A tyrosine on the surface of a YpoC-like domain-containing protein from Salirhabdus offers a binder two things at once: an aromatic ring to lean on and a hydroxyl to hydrogen-bond with. Here a 75-residue minibinder meets that site with its second and third helices. All structures and binding changes below are computed predictions, not measurements.

Target sequence: MFKEVKAYIDDWKSHESELAECFRNKQLQYSEKEMIRQIKQFKTALYFCNEINPKENLKPSDVSEMEYRPVNILERLSFMEERPNHYHSFIQLRECFHELEKIYARAKVMKQRKGI

Starting binder: VREAIRAMLRKGPSASIEELFDFGDYLFEEGEDEELVDAIFKLVIKRQDKTISDREKLYLWDRIRELLEEIARRN

The two are predicted to dock like this:
């Protein structure tokens, strides 16, 4: 589970520029579809980063179990899921993936120290 | 657009989260520079983060100020 987080981050990075361009060109149908897909991938990656089996809906009790998470992640995800075709949601998701990448790097170092 | 830019520059770092959000949304709909819109929304997000230092929040605002001043100079 933990190693798979990198693949999700890499997939986001590979689609980020195209998605941004679609927002700027007002291609709302593609933007919404891709945002929904990427939000789901982010949630899966968040579970994997914490070695938790993914659940369909992220709940406050799930977040309380996560050692590694972005700040206010439940509120931020709620905003994006309600407005997936809004440009602010794209910027929010980009920041969420940036934070997850840093979190993953720290968690990876901690596991390497422990598992010498 | 020019009047909105001047109004935001006058508000400076004391602009509220709501004012910044509305400004970013307005600029996005007007088709303004992506770097400016992205920076504004990044600041909105980071101002809600209690773990981010005031120094970093000011740095993000200074980037927005530079972009606004650059656009104002061109017009």
């Amino acid at each position: 589970m933990f190693k798979e987080v990198k693949a999700y981050i890499d997939d986001w990075k590979s689609h980020e520029s195209e998605l941004a361009e679609c927002f700027r060109n007002k291609q709302l149908q593609y933007s919404e579809k891709e945002m929904i897909r990427q939000i789901k991938q982010f949630k899966t990656a968040l579970y994997f980063c914490n070695e938790i089996n993914p659940k369909e809906n992220l709940k406050p009790s799930d977040v309380s179990e996560m050692e590694y998470r972005p700040v206010n992640i439940l509120e931020r995800l709620s905003f994006m899921e309600e407005r997936p075709n809004h440009y602010h949601s794209f910027i929010q998701l980009r920041e969420c993936f940036h934070e997850l990448e840093k979190i993953y790097a720290r968690a990876k170092v901690m596991k390497q120290r422990k598992g010498i | 657009v020019r009047e909105a830019i001047r109004a935001m520059l006058r508000k400076g770092p004391s602009a509220s989260i709501e004012e910044l959000f509305d400004f970013g949304d307005y600029l996005f709909e007007e088709g303004e520079d992506e770097e400016l819109v992205d920076a504004i929304f990044k600041l909105v997000i980071k101002r809600q983060d209690k773990t981010i230092s005031d120094r970093e929040k000011l740095y993000l605002w200074d980037r927005i100020r530079e972009l606004l001043e650059e656009i104002a100079r061109r017009n």

The tyrosine is target Tyr87. At the start, binder Phe28 and Phe41 rest against it and binder Asp38 hydrogen-bonds to it, while acidic binder residues pair with target Arg24, Lys26 and Arg94. Each design mutates the best binder so far, called the parent.

## Design 1: Phe21Tyr/Gly31Asp

Modelling Phe21Tyr/Gly31Asp suggests far better binding. In helix 2, Tyr21 keeps the old ring's contacts with target Phe79 and His88 and adds a hydrogen bond to Gln92. In the following loop, Asp31 forms a salt bridge with target Lys26, where glycine had no steady partner. Either mutation could drive the gain, and both carry forward.

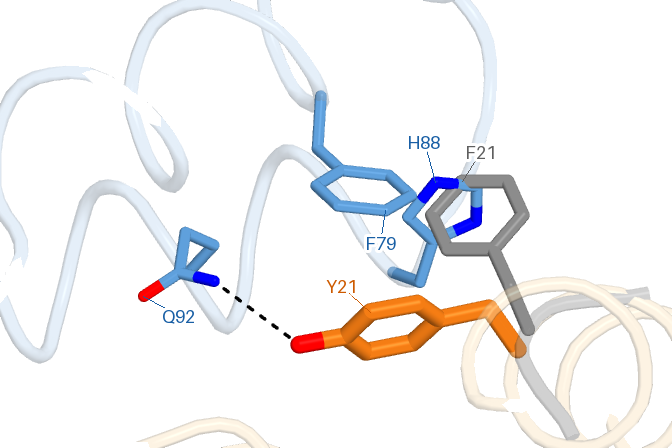
Phe21Tyr with the old binder laid onto the new pose, showing the old side chain in gray, the new in orange, and target Phe79, His88 and Gln92 in blue. These views use one predicted model apiece and draw its polar contacts as dashes; only those that persist from model to model count as bonds in the text.

## Design 2: Phe28Met

Carrying Phe28Met, the modelled complex appears less stable than the parent. The helix 2 phenylalanine touches both Phe23 and Tyr87 on the target, whereas methionine keeps only Tyr87. A flexible chain probably spans these aromatics less well than a flat ring.

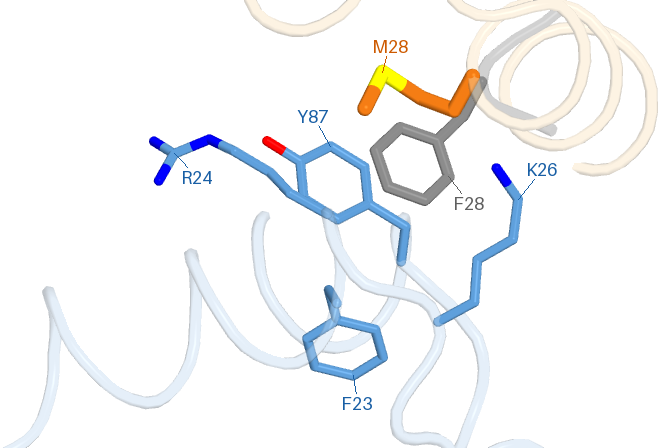
Phe28Met beside target Phe23, Arg24, Lys26 and Tyr87.

## Design 3: Tyr59Asp

What Tyr59Asp does to predicted binding is improve it. Neither side chain at this helix 4 position steadily touches the target, and binder Glu34 loses a hydrogen bond to target Tyr87, so the contacts do not explain the gain. This becomes the parent.

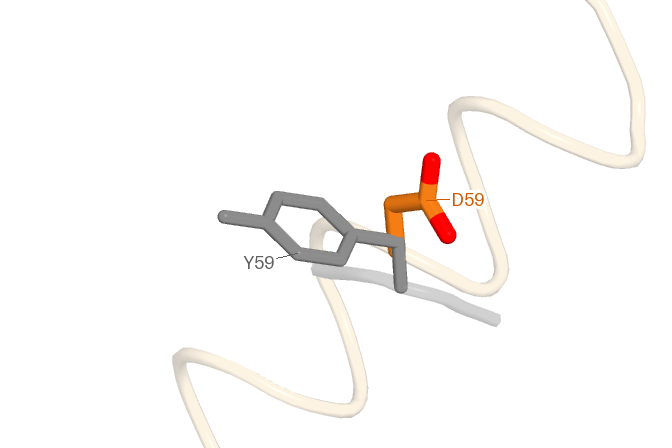
Tyr59Asp, with no target residue near enough to draw.

## Design 4: Phe28Tyr

The Phe28Tyr variant is predicted to bind less strongly than the parent. Tyrosine stays against target Tyr87 and gains a hydrogen bond to the backbone of Arg24, but gives up Phe23. Methionine loses that same contact, which suggests it is worth keeping.

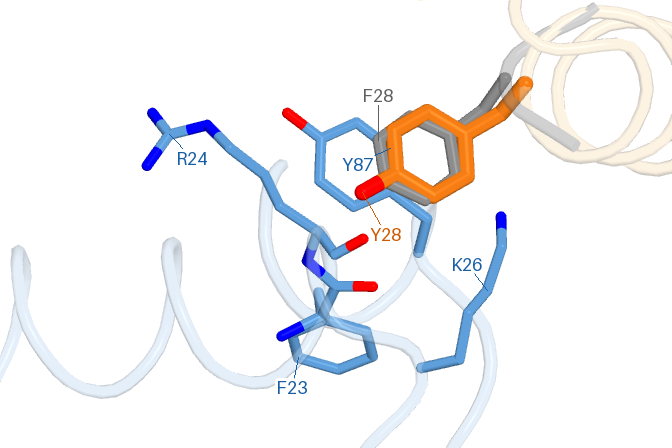
Phe28Tyr with target Phe23, Arg24, Lys26 and Tyr87.

## Design 5: Glu34Ile/Phe41Trp

Modelling Glu34Ile/Phe41Trp suggests far poorer binding. In the parent's helix 3, Glu34 pairs with target Arg24, and Phe41 nestles against target Tyr87, His88 and Ile91. The variant cannot be placed reliably on the target, so its contacts are unknown. Lost charge, added bulk or both may be responsible.

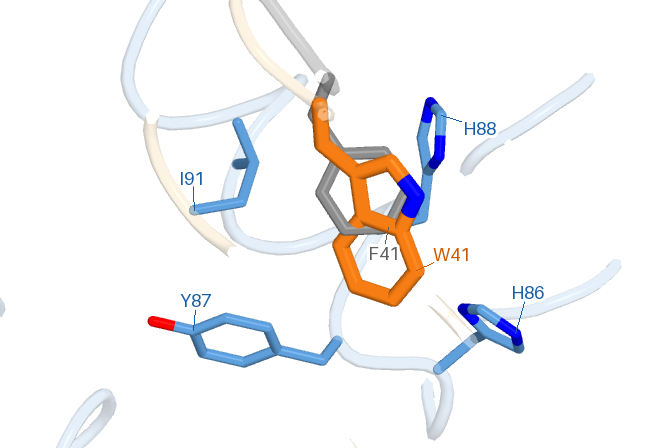
Phe41Trp near target His86, Tyr87, His88 and Ile91.

## Design 6: Asp49Asn

With Asp49Asn, the computed complex looks far less stable than the parent. This loop residue leaves target Val71 to hydrogen-bond with Asn72 and touch Arg76. Meanwhile binder Tyr21, Asp22 and Asp25 lose their polar links to target Gln92, Arg83 and His86, respectively. Those losses along helix 2 may outweigh the gains, which include contacts with target Lys26.

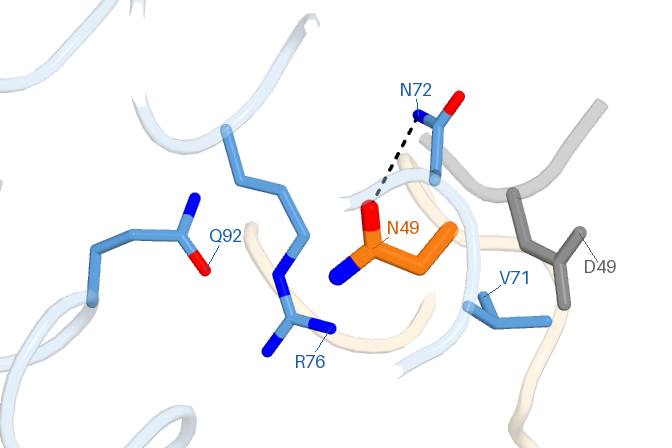
Asp49Asn among target Val71, Asn72, Arg76 and Gln92.

## Design 7: Glu18Ser/Thr51Val

The expected effect of Glu18Ser/Thr51Val is to reduce binding. Glu18 in helix 2 grazes target Phe79 and Arg83, while serine grazes only Phe79. Loop position 51 has no steady contact either way. Weaker attraction to Arg83 is plausible, but the two mutations cannot be separated.

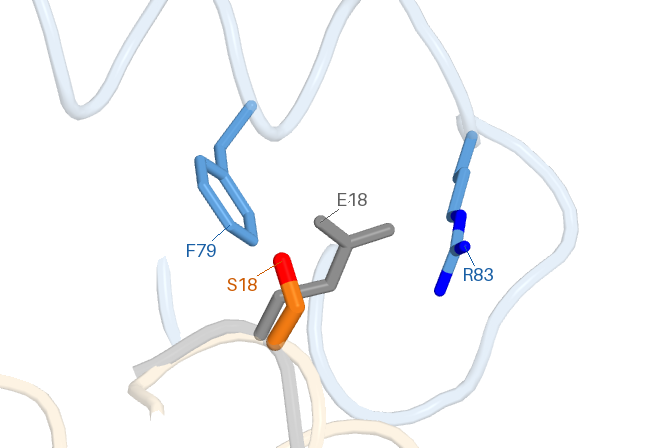
Glu18Ser beside target Phe79 and Arg83.

## Design 8: Glu29Gln

The Glu29Gln variant is computed to bind far less strongly than the parent. Both side chains only brush target Lys26 from helix 2. Yet, despite some new contacts, the links to target Gln92, Arg83 and His86 that break in design 6 break again. Removing a negative charge may shift how the binder sits in both cases.

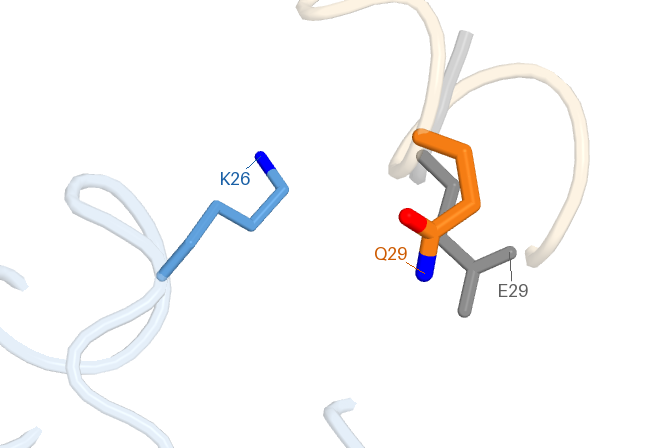
Glu29Gln next to target Lys26.

## Design 9: Asp54Glu

Modelling Asp54Glu suggests essentially unchanged binding. The mutation preserves the charge at a helix 4 position with no lasting target contact before or after. The parent keeps Asp54.

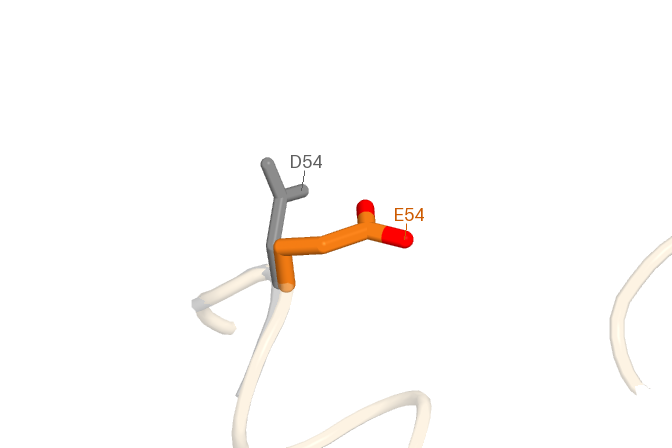
Asp54Glu, with no target residue within drawing range.

## Design 10: Lys50Asn

Carrying Lys50Asn, the modelled complex appears about as stable as the parent. The loop lysine's salt bridge with target Glu75 gives way to a glancing contact with Asn72. That bridge seems to add little, perhaps because water competes for both charges. The parent stays as it is.

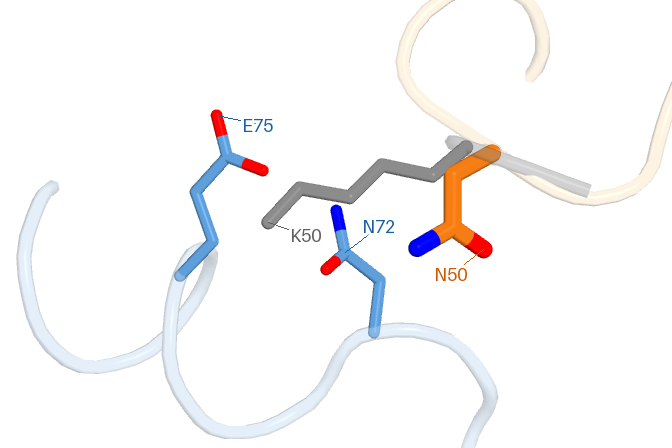
Lys50Asn near target Asn72 and Glu75.

## Design 11: Phe41Asn

What Phe41Asn does to predicted binding is reduce it sharply. Asparagine still touches target His88 and Ile91, and hydrogen-bonds to His88, but loses Tyr87. Binder Asp25 also trades its hydrogen bonds with target His86 and His88 for one to the Tyr87 backbone. A small polar group here probably both weakens hydrophobic packing and unsettles its neighbours.

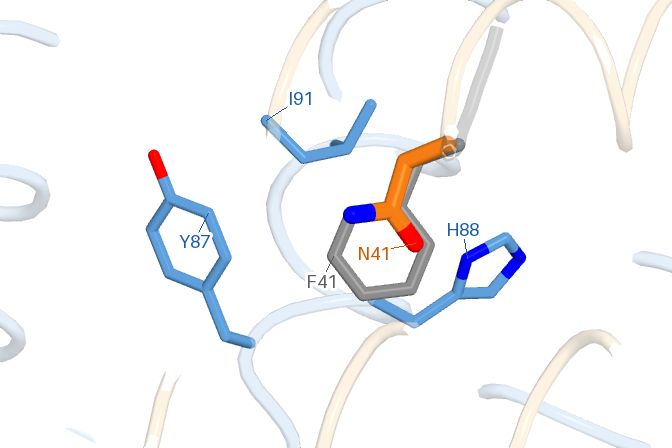
Phe41Asn against target Tyr87, His88 and Ile91.

## Design 12: Glu34Lys

The Glu34Lys variant is expected to bind less strongly than the parent. The salt bridge with target Arg24 disappears, and a positive charge now sits close to both Arg24 and Arg94. Repulsion is the likely cost.

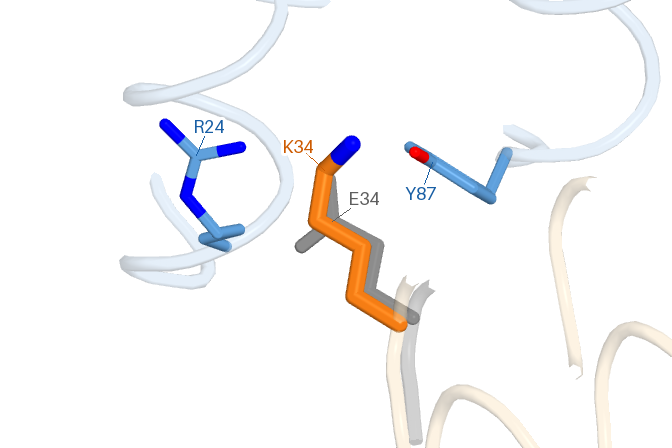
Glu34Lys beside target Arg24 and Tyr87.

## Design 13: Phe41Trp

Modelling Phe41Trp alone suggests far poorer binding. Tryptophan retains the contacts with target Tyr87, His88 and Ile91, but binder Asp38 loses its hold on Tyr87, and binder Asp25 its bond to the His88 backbone. The larger ring seems to crowd the site, which could also account for design 5.

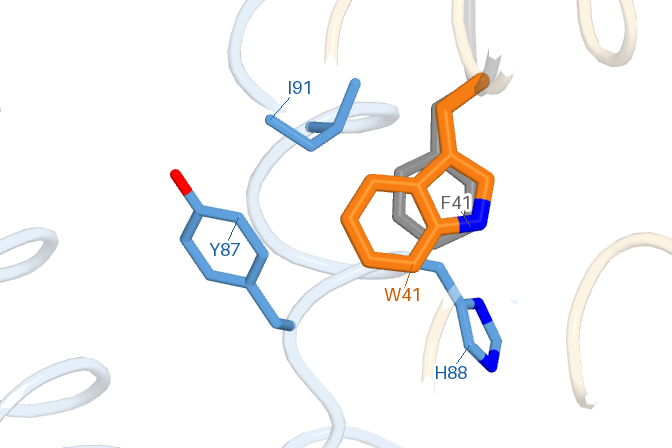
Phe41Trp against target Tyr87, His88 and Ile91.

## Design 14: Glu18Phe/Ile45His

With Glu18Phe/Ile45His, the predicted complex looks much less stable than the parent. Phe18 settles onto target Phe79, which glutamate only skims. In helix 3, His45 keeps target Ile91 and Gln92 and bonds to the Gln92 backbone, but loses Glu95. The cost could lie in the missing acid or in a polar ring replacing isoleucine.

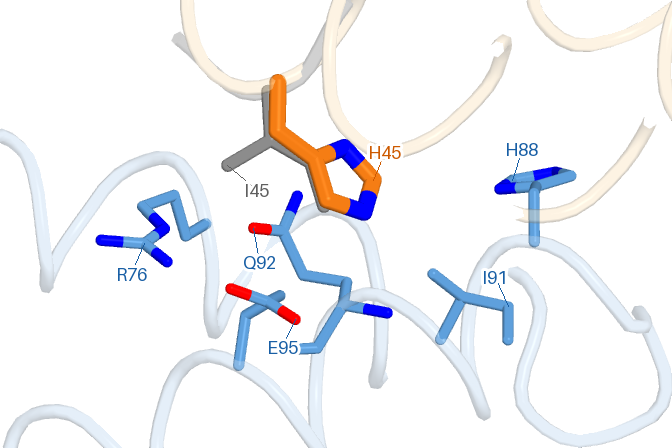
Ile45His among target Arg76, His88, Ile91, Gln92 and Glu95.

## Design 15: Asp25Phe/Phe41Leu

The computed effect of Asp25Phe/Phe41Leu is a large drop in binding. No trustworthy arrangement of the complex emerges, so any explanation is tentative. Phenylalanine cannot make the hydrogen bonds that Asp25 extends from helix 2 to target His86 and His88, but this pair alone cannot assign blame.

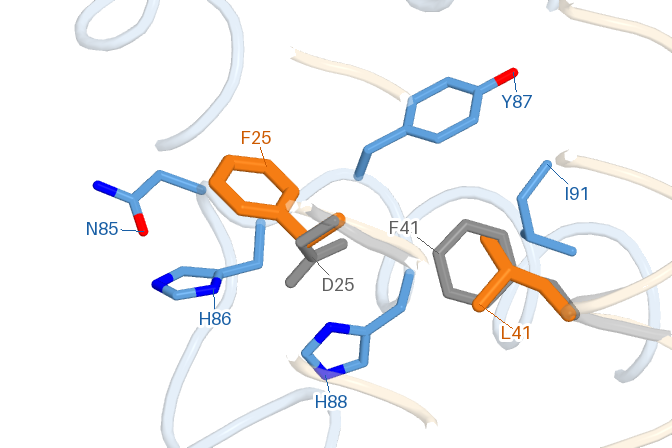
Asp25Phe/Phe41Leu laid onto the parent's pose, with target Asn85, His86, Tyr87, His88 and Ile91.

## Design 16: Phe41Leu

The Phe41Leu variant is predicted to bind more strongly than the parent. Leucine touches the same target residues, Tyr87, His88 and Ile91, and may fit more comfortably because it is compact yet still hydrophobic. It carries forward, and the result points to Asp25Phe as the likely problem in design 15.

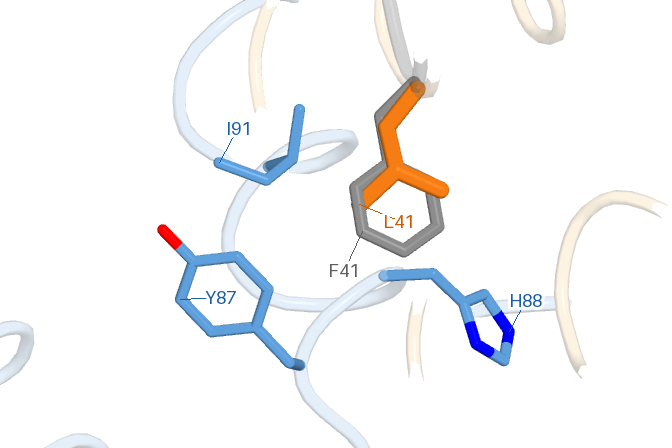
Phe41Leu against target Tyr87, His88 and Ile91.

## Design 17: Ile45Leu

Modelling Ile45Leu suggests poorer binding. Leucine keeps target Gln92 and Glu95 but exchanges Ile91 for Arg76. Isoleucine's branching probably directs its hydrophobic surface better toward Ile91.

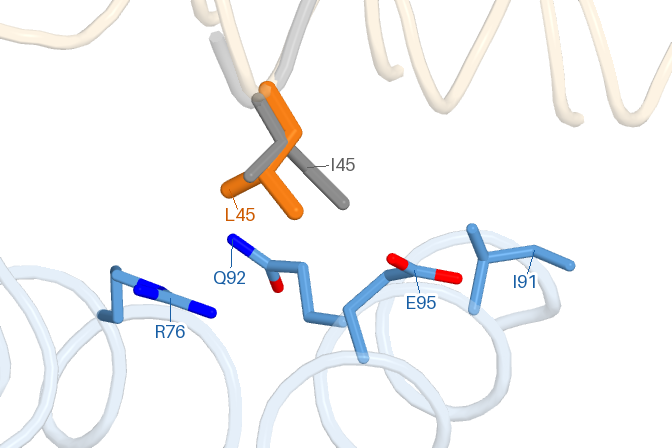
Ile45Leu among target Arg76, Ile91, Gln92 and Glu95.

## Design 18: Asp25Ser

Carrying Asp25Ser, the modelled complex appears less stable than the parent. Serine hydrogen-bonds to the backbone of target Tyr87 and His88, but loses aspartate's bonds to the His86 and His88 side chains. Engaging those rings seems to take the carboxylate's reach or charge.

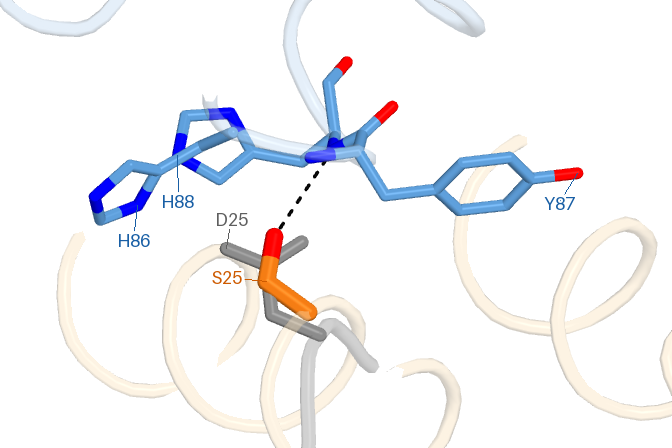
Asp25Ser beside target His86, Tyr87 and His88.

## Design 19: Leu41Phe/Asp62Ala

What Leu41Phe/Asp62Ala does to predicted binding is reduce it. Position 41 keeps target Tyr87, His88 and Ile91, and position 62 in helix 4 has no steady partner either way. Undoing design 16 plausibly explains the decline, though Asp62Ala is not tested alone.

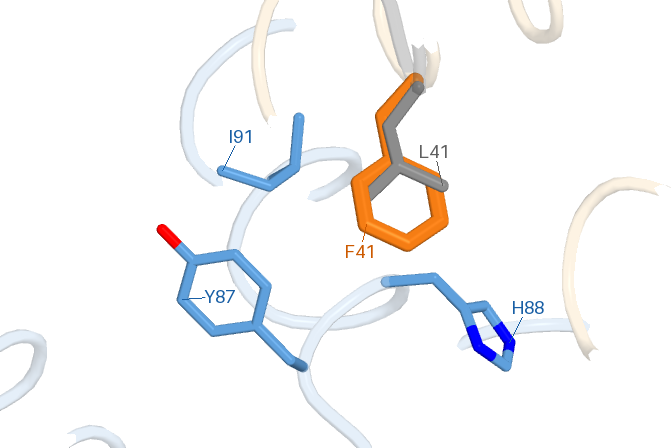
Leu41Phe against target Tyr87, His88 and Ile91.

## What this target wants

The best binder overall is design 16, which carries Phe21Tyr/Gly31Asp/Phe41Leu/Tyr59Asp. It is predicted to bind far better than the start, with a confidently modelled interface.

Final binder: VREAIRAMLRKGPSASIEELYDFGDYLFEEDEDEELVDAILKLVIKRQDKTISDREKLDLWDRIRELLEEIARRN

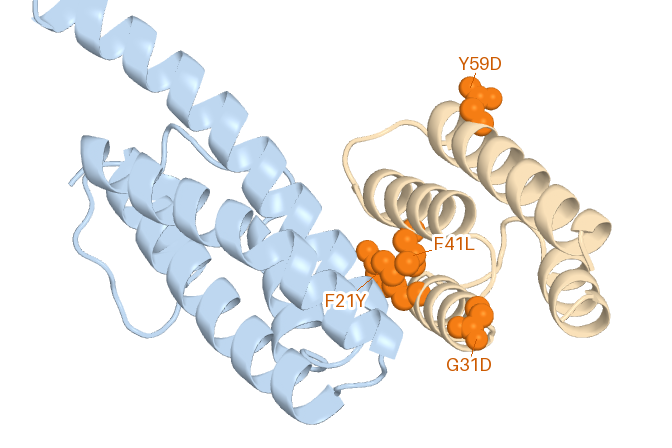
The final complex, with the target pale blue, the binder pale orange and side chains that differ from the start as orange spheres.

The predictions favor closely fitted hydrophobic side chains around target Tyr87, His88 and Ile91. Leucine does best at binder position 41, ahead of phenylalanine, while bulky tryptophan and polar asparagine fare far worse. Position 28 prefers phenylalanine, spanning target Phe23 and Tyr87, and position 45 prefers isoleucine.

Around that core, they favor polar partners: binder Asp25 for target His86 and His88, and binder Glu34 for target Arg24. Binder Tyr21 and Asp31, which reach target Gln92 and Lys26, help when introduced together. Binder Asp22 and Asp38 pair with target Arg83 and Arg94, though neither is varied.

The changes to avoid are a positive charge at position 34 and amides in place of the acids at 29 and 49, however light their contacts look. Asp59 is worth keeping too, although no direct contact accounts for its predicted benefit.